# Reworking a Small Helical Binder Against Archease

A tryptophan lies on the surface of Archease, on a helix lined with acidic residues. Nearby, a strand offers a lysine and two alanines, and a loop adds a tyrosine. This mixture of greasy and charged surface is the site explored here. The target came from an Acidobacteriota bacterium, and the binder is a 77-residue helical minibinder. Archease proteins are best known as helpers of the RNA ligase RtcB.

Target, Archease: MSRRGFELLTHTADTGFRAYAEDLNGVLEEACRALVAVAMDASRAVTAEWRTVEAAGETLEDLAVNLLNEVLWLIDGERWTPAVVEVKAGEGSAAARLGGEPRDDSRHPPRIVVKAATYHQIRIGPSGGGWAAEIYLDI

Starting binder: MIELYRAIERIFLELLDFIQDRIIRRFRRIGRNQGGGFSEVALSILNAAYRLVRRLYTAFQRVFRRAERRLRRRRRQ

A model of the two together, with the target as the first chain:
Amino acid sequence: MSRRGFELLTHTADTGFRAYAEDLNGVLEEACRALVAVAMDASRAVTAEWRTVEAAGETLEDLAVNLLNEVLWLIDGERWTPAVVEVKAGEGSAAARLGGEPRDDSRHPPRIVVKAATYHQIRIGPSGGGWAAEIYLDI
Amino acid sequence: MIELYRAIERIFLELLDFIQDRIIRRFRRIGRNQGGGFSEVALSILNAAYRLVRRLYTAFQRVFRRAERRLRRRRRQ
Repeated sequence: MSRRGFELLTHTADTGFRAYAEDLNGVLEEACRALVAVAMDASRAVTAEWRTVEAAGETLEDLAVNLLNEVLWLIDGERWTPAVVEVKAGEGSAAARLGGEPRDDSRHPPRIVVKAATYHQIRIGPSGGGWAAEIYLDI
Repeated sequence: MIELYRAIERIFLELLDFIQDRIIRRFRRIGRNQGGGFSEVALSILNAAYRLVRRLYTAFQRVFRRAERRLRRRRRQ
């Protein structure tokens, strides 16, 4: 029903993804899901608990990069595996609620160590009646 | 100018890699086995340092891209 999702980009030496959704909240949710998918296999994750991260930004690009880097801190620094992502974005700020569980390498096999989300060729905005984002990662 | 950007970028990425992969991951393994509150505090400090370095790196990227865009627009105008 809803037209949303993400695809991972393996075409270049850089790692990244495209995300799409109906609105800004949705495209940021899909971007967070894509980041998690790059970093680990979260298919077995369940929502036992909720965590929140917040980010601010003067532009959509700033907001996306800052939010993704906060999610990256949560999954790597606080050792969290999201099963569900809910984003609420407003003027210059966004909050992501991440339902999930403590990260465990046997339940959530790691994939790529992501160092940061980047501004390299970043695109985010309205597209085709919805929203789209293209974001690249440092690995 | 591009080579300077690349050199600074590499320094940031090497520092992030060093902190996360060589220090934090190793320290977390030790702390799990010892079960001590000291190791939890140390990990919190190290994660905060990693987070700060990442924020500085992305701020550097943002400034550089805005400066590059501004110069490109002036040449076209």

The tryptophan is target Trp73, the lysine Lys115, the alanines Ala116 and Ala117, and the tyrosine Tyr119. The structures were modelled, and every verdict on binding came from a computed score of the interface, not from an experiment. Each mutant below was built on the working design, meaning the best one so far, and compared with it.

**Mutant 1.** Leu13 to Phe changed a residue on the binder's first helix. The leucine had packed against the target's Lys115 and Asp138. The mutant was expected to be a weaker binder, and the working design stayed as it was. The model could not settle on a reliable placement, so new contacts can't be read. One possible reason is that the larger ring was too bulky for the space leucine had filled.

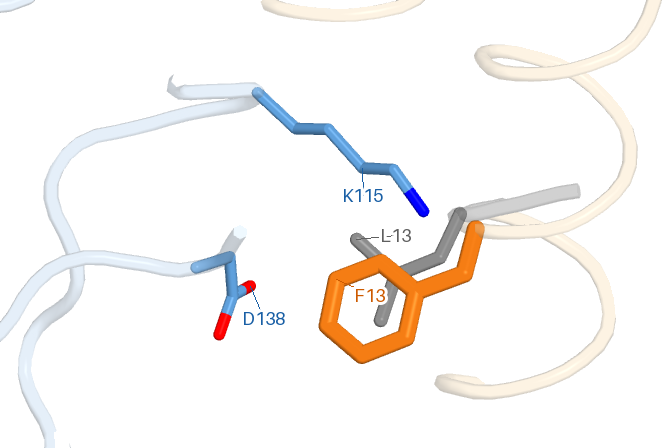
Leu13 to Phe, with the old side chain gray, the new one orange, and target residues Lys115 and Asp138 blue. Here and below, any dashes link polar atoms that lie close in one sampled model; the discussion ignores those that don't recur across predictions.

**Mutant 2.** Arg54 to Phe fell on the second helix. The arginine's side chain had hydrogen-bonded to the backbone of target residues Asn69 and Lys115 while packing on Asn69, Leu72 and Ala116. Predicted binding was weaker, so the mutation was dropped. The complex was not modelled with confidence. Phenylalanine has no polar side-chain group, so it probably could not replace those hydrogen bonds.

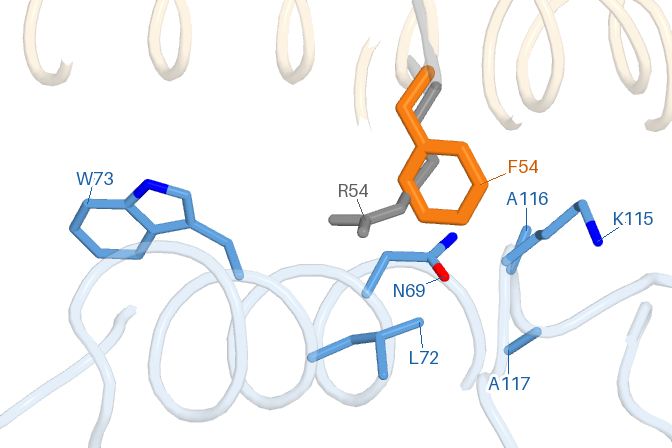
Arg54 to Phe, laid onto the earlier design's pose, with target residues Asn69, Leu72, Trp73, Lys115, Ala116 and Ala117.

**Mutant 3.** Arg65 to Thr lay further along the second helix, where the arginine had packed on the target's Tyr119. The mutation was predicted to leave binding about the same, and the working design was kept. The shorter threonine made only slight contact with Tyr119. The arginine's packing there had perhaps contributed little.

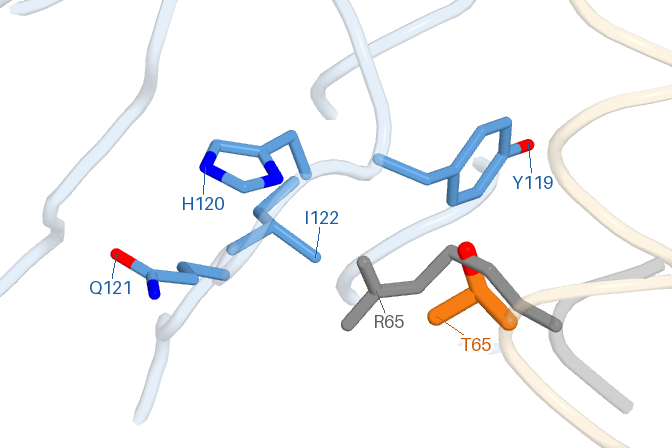
Arg65 to Thr, with target residues Tyr119, His120, Gln121 and Ile122.

**Mutant 4.** Arg54 to Glu returned to the arginine that bonded to the backbone of Asn69 and Lys115. This time a negative charge replaced a positive one. The mutation was expected to hurt, and it was not carried forward. Again the model gave no dependable view of the interface. Glutamate is shorter and oppositely charged, so it was likely a poor stand-in for the arginine's contacts.

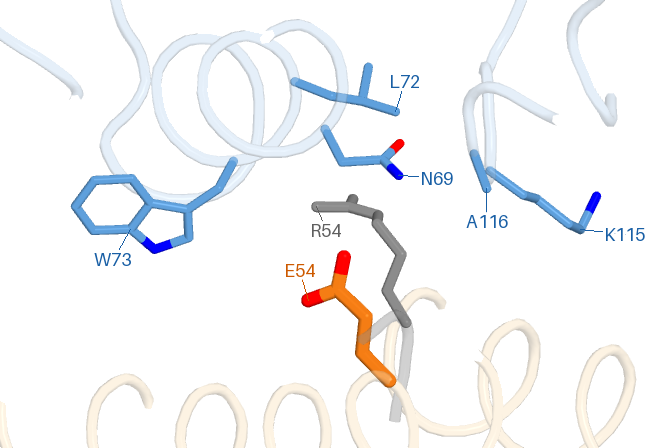
Arg54 to Glu, laid onto the earlier design's pose, with target residues Asn69, Leu72, Trp73, Lys115 and Ala116.

**Mutant 5.** Tyr57 to Thr altered a second-helix residue that had packed on the target's Ala116 and Asp138 and hydrogen-bonded to Asp138. It was predicted to weaken binding, and the tyrosine stayed. The modelled pose was too uncertain to show what threonine touched. Threonine keeps a hydroxyl but lacks the ring, so lost packing is a plausible cause.

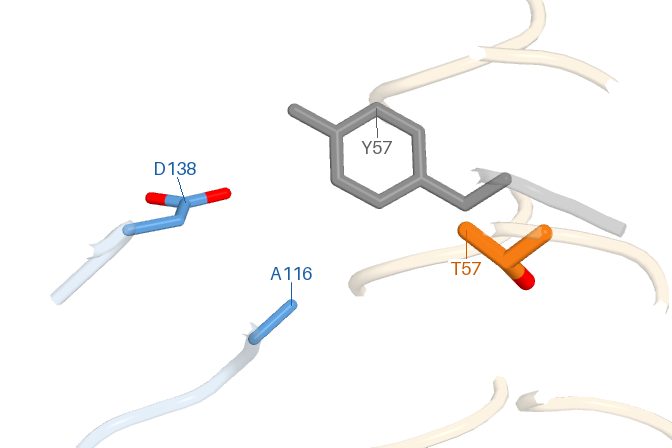
Tyr57 to Thr, with target residues Ala116 and Asp138.

**Mutant 6.** Three mutations came together: Gln20 to Glu, Tyr50 to Trp and Tyr57 to Met. Gln20 had brushed the target's Asp76, Tyr50 had lightly touched Val114 and Lys115, and Tyr57 had made the contacts described above. The trio was expected to be a weaker binder and was discarded. No trustworthy pose emerged. Methionine could not keep Tyr57's hydrogen bond to Asp138, which may have mattered, but the three effects can't be separated.

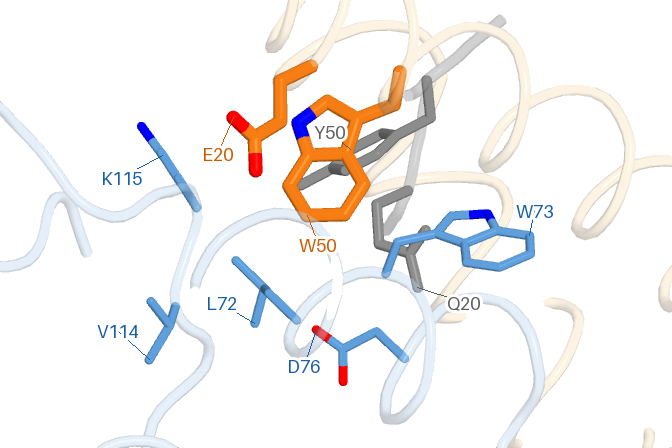
Tyr50 to Trp and Gln20 to Glu, with target residues Leu72, Trp73, Asp76, Val114 and Lys115.

**Mutant 7.** Leu16 to Asn, Arg25 to Gln and Arg51 to Asp were combined. Leu16 had grazed the target's Lys115, and Arg25 had no steady contact. Arg51 had formed a salt bridge with Glu70 and packed on Trp73. Predicted binding was weaker, and none of the three was kept. The model was unsure of the arrangement. Aspartate would bring a negative charge towards Glu70, a likely source of repulsion, though its share of the loss is unknown.

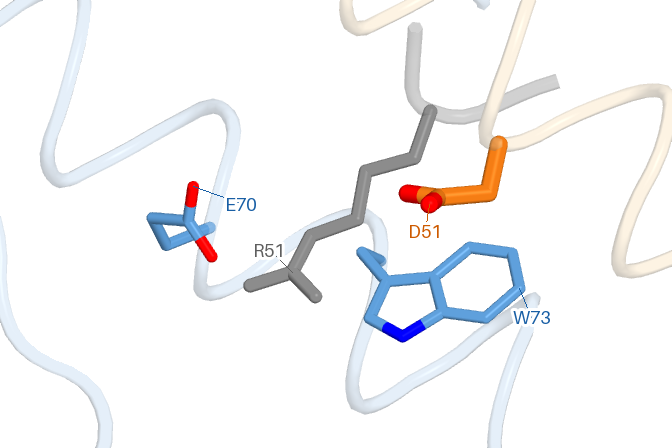
Arg51 to Asp, with target residues Glu70 and Trp73.

**Mutant 8.** Leu13 to Trp put a still larger aromatic where leucine had packed on the target's Lys115 and Asp138. The mutation was predicted to weaken binding, so leucine remained. Here too, the new contacts could not be read with confidence. Excess bulk is a reasonable explanation, as it was for phenylalanine.

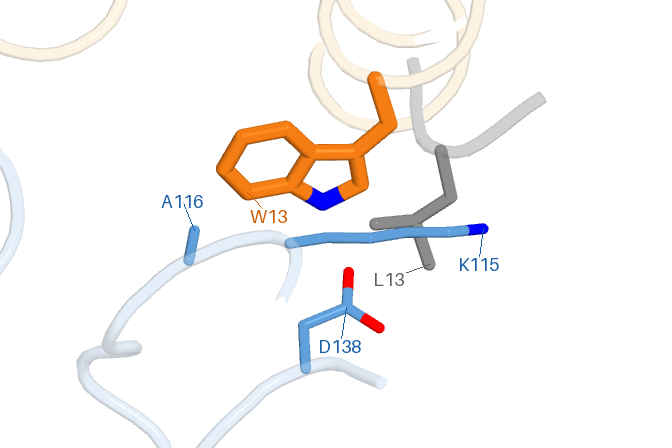
Leu13 to Trp, with target residues Lys115, Ala116 and Asp138.

**Mutant 9.** Arg65 to Tyr revisited the arginine packed on the target's Tyr119. This mutant was expected to be a far stronger binder, and Tyr65 entered the working design. The new side chain packed on Glu61, Tyr119 and Ile122. Elsewhere, the binder's Arg69 gained a salt bridge with Glu61, while Leu13 no longer packed on Lys115. The aromatic ring probably suited the greasy surface of Tyr119 and Ile122.

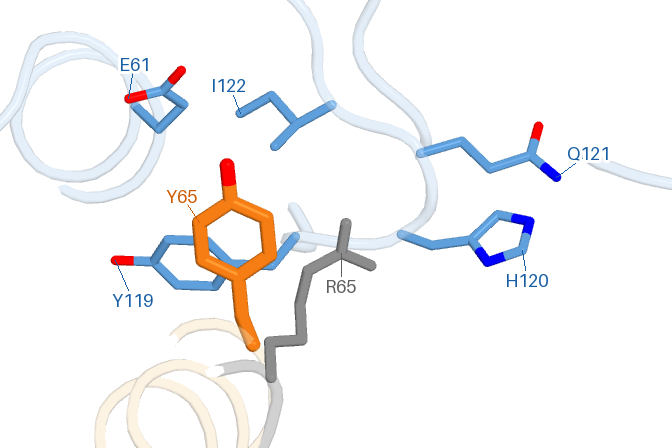
Arg65 to Tyr, with target residues Glu61, Tyr119, His120, Gln121 and Ile122.

**Mutant 10.** Arg51 to Tyr tested, on its own, the residue bridging to the target's Glu70 and packing on Trp73. Predicted binding was much weaker, and arginine was retained. Tyr51 still packed on Trp73 and Glu70 and hydrogen-bonded to Glu70. The binder's Tyr50 also gained a hydrogen bond to the backbone of Lys115, but Tyr65 stopped packing on Glu61 and Arg69 lost its salt bridge there. The likeliest cost was the positive charge facing Glu70.

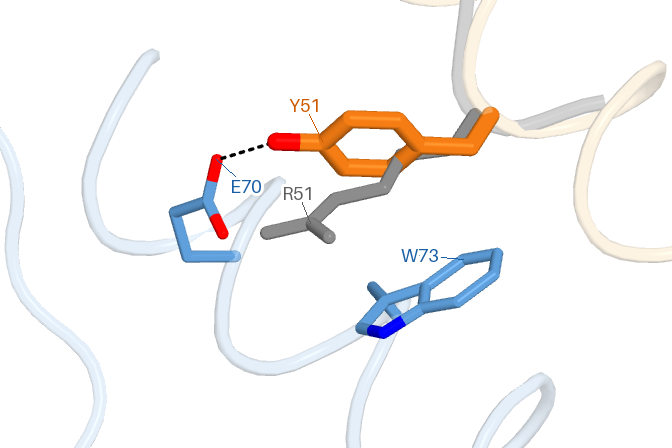
Arg51 to Tyr, with target residues Glu70 and Trp73.

**Mutant 11.** Arg28 to Trp, Ala48 to Lys and Thr58 to Ile were made together. Neither Arg28 nor Ala48 had a steady target contact, while Thr58 had hydrogen-bonded to the target's Asn69. The set was predicted to strengthen binding, and all three joined Tyr65 in the working design. Ile58 packed on Val65 and Tyr119, Lys48 just reached Trp73, and Trp28 touched nothing steadily. Gln61 gained a hydrogen bond to the backbone of Tyr119, while Arg54 stopped packing on Asn69. Isoleucine's greasy side chain suits Val65, but the gain belongs to the set.

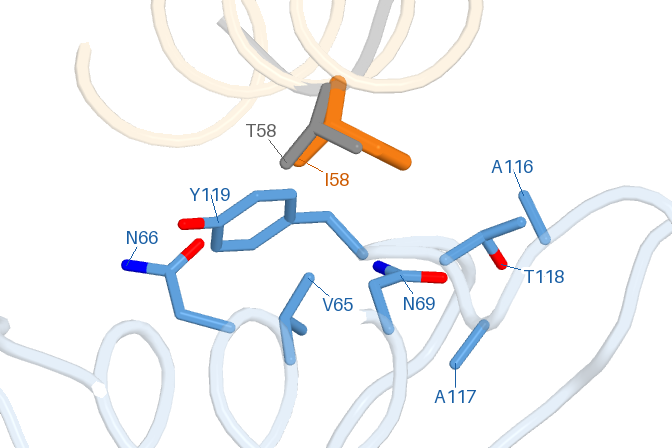
Thr58 to Ile, with target residues Val65, Asn66, Asn69, Ala116, Ala117, Thr118 and Tyr119.

**Mutant 12.** Leu13 to Phe, Asn47 to Ala and Arg51 to His were combined. Leu13 now packed on the target's Asp138 alone, Asn47 packed on Trp73 and Gly77, and Arg51 kept its bridge to Glu70 and its place on Trp73. The combination was expected to hurt, and it was rejected. Phe13 held Asp138, Ala47 lost Gly77, and His51 hydrogen-bonded to Glu70 while packing on it and Trp73. Lys48, Arg54 and Ile58 gained packing on Trp73, Asn69 and Ala116 respectively, but Tyr65 lost its packing on Glu61 and Arg66 its salt bridge with Glu58. Weaker charge pairing may have contributed; no single mutation can be blamed.

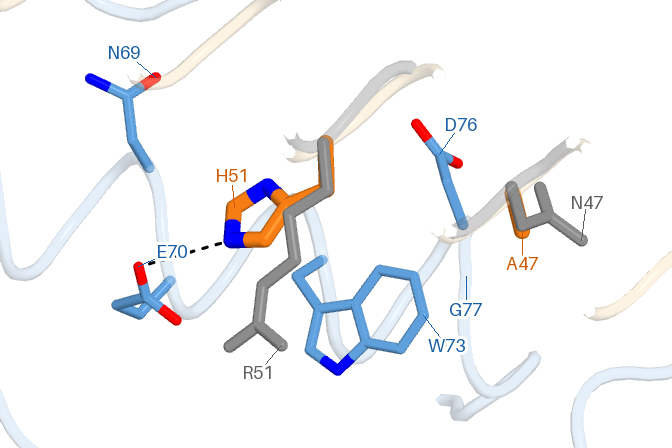
Arg51 to His and Asn47 to Ala, with target residues Asn69, Glu70, Trp73, Asp76 and Gly77.

**Mutant 13.** Leu13 to Phe came with Ser44 to Lys and Arg55 to Lys. Leu13 had packed on the target's Asp138, Ser44 had no steady contact, and Arg55 had a salt bridge with Glu70. This mutant was expected to be a much weaker binder, and the working design did not change. Phe13 still packed on Asp138, Lys55 preserved the salt bridge, and Lys44 touched nothing steadily. Asp17 and Gln61 gained packing on Lys115 and Tyr119, while Tyr65 lost Glu61. These contacts don't account for so large a drop.

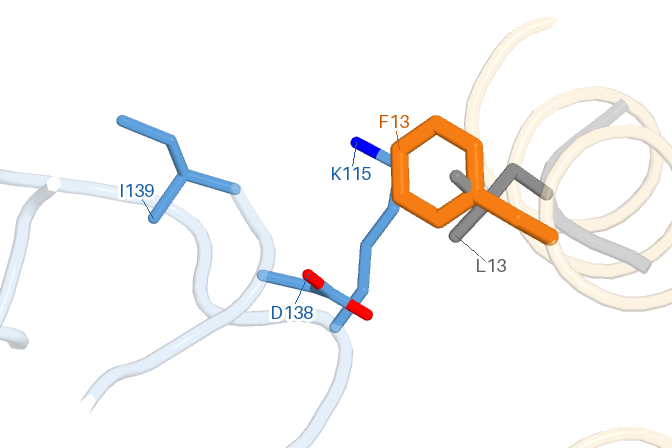
Leu13 to Phe, with target residues Lys115, Asp138 and Ile139.

**Mutant 14.** Leu13 to Phe was then made alone in the working design, where leucine packed on the target's Asp138. Predicted binding fell heavily, and leucine stayed. Phe13 packed on both Lys115 and Asp138, and Asp17 and Gln61 again gained packing on Lys115 and Tyr119. More contact did not mean a better prediction. Crowding by the larger ring remains a possible reason, though the contacts don't show it.

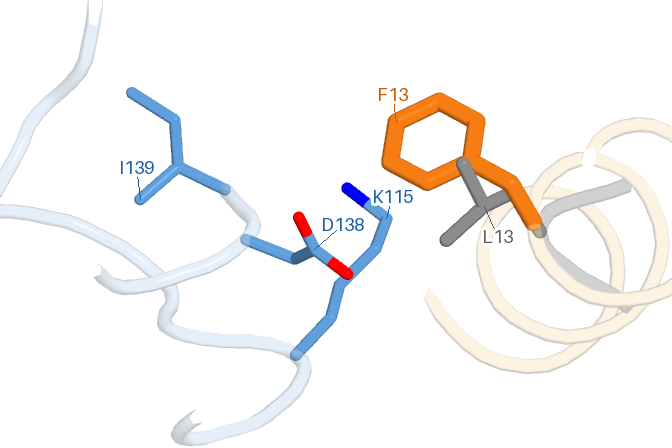
Leu13 to Phe, with target residues Lys115, Asp138 and Ile139.

**Mutant 15.** Tyr65 to Val removed the ring that packed on the target's Glu61, Tyr119 and Ile122. Binding was predicted to be essentially unchanged, and Tyr65 was kept. Val65 only skimmed Tyr119, while Gln61 began packing on that residue. That new packing may have offset some of the loss, but the contacts don't fully explain the result.

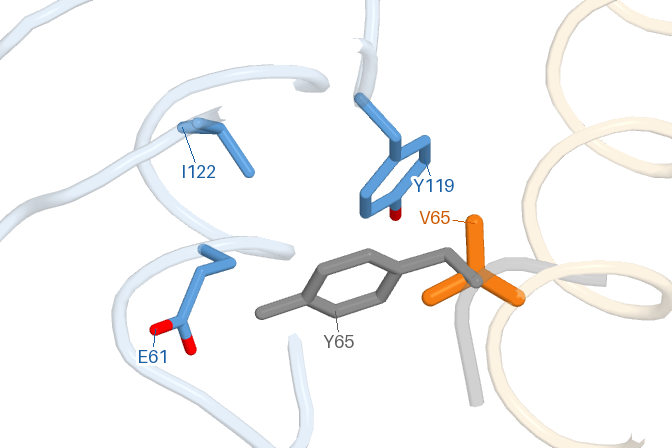
Tyr65 to Val, with target residues Glu61, Tyr119 and Ile122.

**Mutant 16.** Val41 to Ala trimmed a second-helix residue with no steady target contact. No real change in binding was expected, and valine stayed. Alanine made no steady contact either, which fits a position that doesn't meet the target directly.

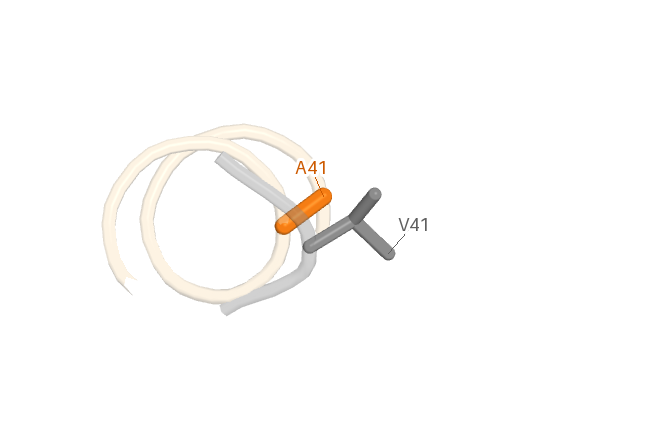
Val41 to Ala, with no target residue close enough to be drawn.

**Mutant 17.** Arg69 to Lys replaced the arginine in a salt bridge with the target's Glu61. Predicted binding held level, and the arginine was retained. Lys69 had no steady contact, and the binder's Arg62 stopped packing on Asp62. The salt bridge was perhaps worth little to the prediction.

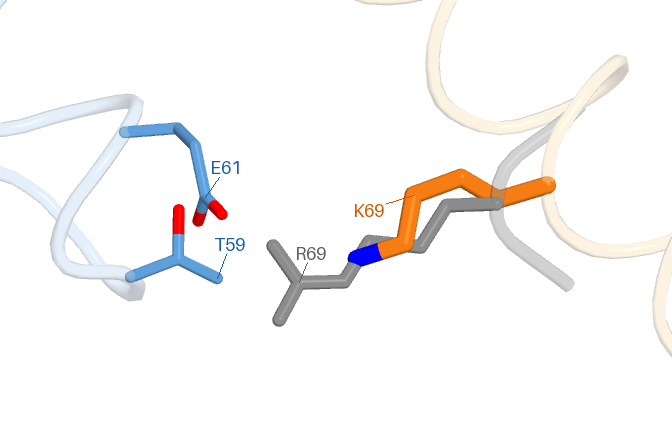
Arg69 to Lys, with target residues Thr59 and Glu61.

**Mutant 18.** Arg22 to Glu, Arg51 to His and Tyr57 to Lys arrived together. Arg22 had no steady contact. Arg51 bridged to the target's Glu70 and packed on Trp73, while Tyr57 packed on Ala116 and Asp138 and hydrogen-bonded to Asp138. The trio was predicted to weaken binding severely, and it was abandoned. The model offered no firm placement. Losing Tyr57's ring may have contributed, but the mutations were not separated.

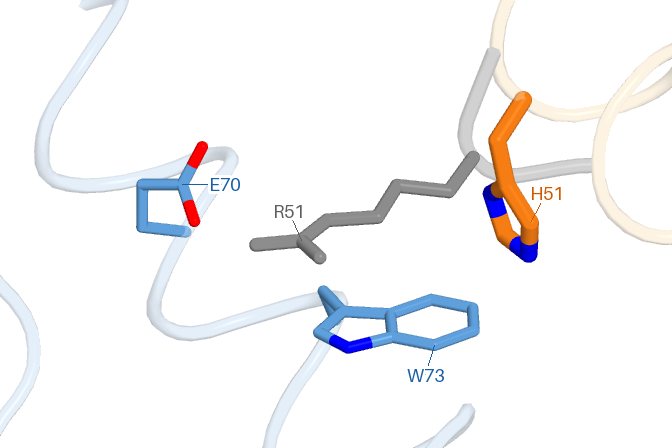
Arg51 to His, with target residues Glu70 and Trp73.

**Mutant 19.** Lys48 to Leu, Arg54 to Met and Ile58 to Val were combined. Lys48 had barely met the target's Trp73. Arg54 had packed on Leu72 and Ala116 and hydrogen-bonded to the backbone of Lys115, and Ile58 had packed on Val65 and Tyr119. The set was expected to be a far weaker binder, and the working design stood. Leu48 had no steady contact, Met54 packed on Asn69 and Ala116, and Val58 packed on Asn69. Leu13 and Asp17 gained packing on Lys115, and Phe27 on Arg79, while Tyr65 lost Glu61. Methionine could not replace Arg54's hydrogen bond, a plausible part of the loss.

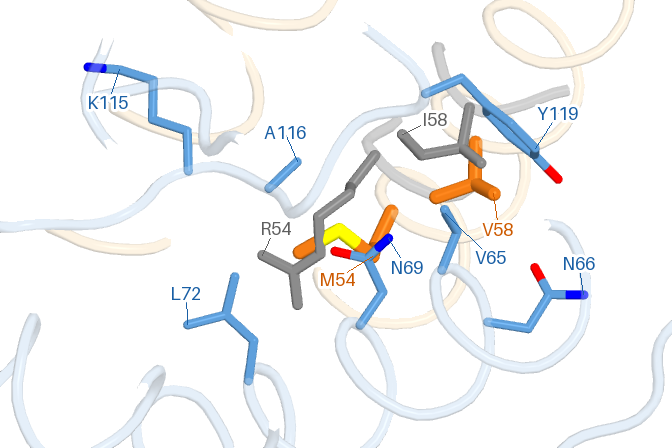
Arg54 to Met and Ile58 to Val, with target residues Val65, Asn66, Asn69, Leu72, Lys115, Ala116 and Tyr119.

The overall best was therefore the design from mutant 11, carrying Trp28, Lys48, Ile58 and Tyr65. It was predicted to bind far more strongly than the start.

Final binder: MIELYRAIERIFLELLDFIQDRIIRRFWRIGRNQGGGFSEVALSILNKAYRLVRRLYIAFQRVFYRAERRLRRRRRQ

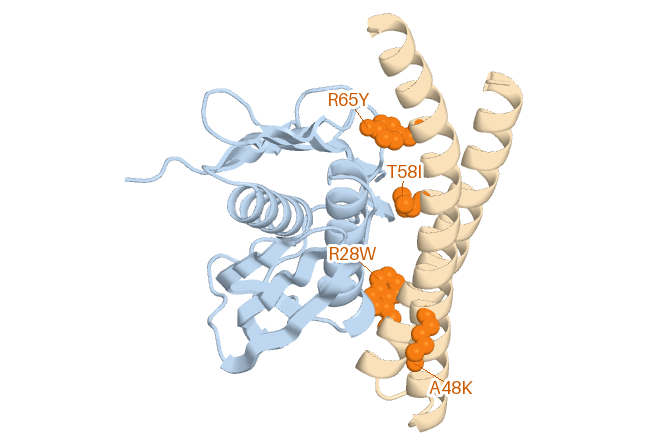
The whole final complex, with the target pale blue, the binder pale orange, and the side chains that differ from the start shown as orange spheres.

## What this target wants from a binder

The predictions favor a leucine at binder position 13, beside the target's Lys115 and Asp138. Phenylalanine and tryptophan each hurt there alone, so large aromatics are best avoided. At position 57, they favor tyrosine, which can pack on Ala116 and bond to Asp138; threonine alone was worse, and methionine and lysine appeared only in losing sets.

Position 54 calls for arginine, which is long and polar enough to pack and reach the target's backbone. Phenylalanine and glutamate both failed to replace it in the predictions. Position 51 also favors arginine, facing Glu70 and Trp73. Tyrosine alone was much worse there, even though it touched both residues, while aspartate and histidine were tried only in combinations.

Near Tyr119, the lessons are softer. Tyrosine at position 65 brought a large predicted gain over arginine, yet valine later did about as well. Isoleucine at 58 fits the greasy surface of Val65 and Tyr119, but its benefit was never separated from that of Trp28 and Lys48. At position 69, lysine did as well as arginine, so that salt bridge looks optional.

Overall, the predictions favor positive charge facing Glu70, well-fitted greasy packing, and polar reach to the strand's backbone. They also warn against counting contacts alone: phenylalanine at 13 touched more of the target and still fared much worse.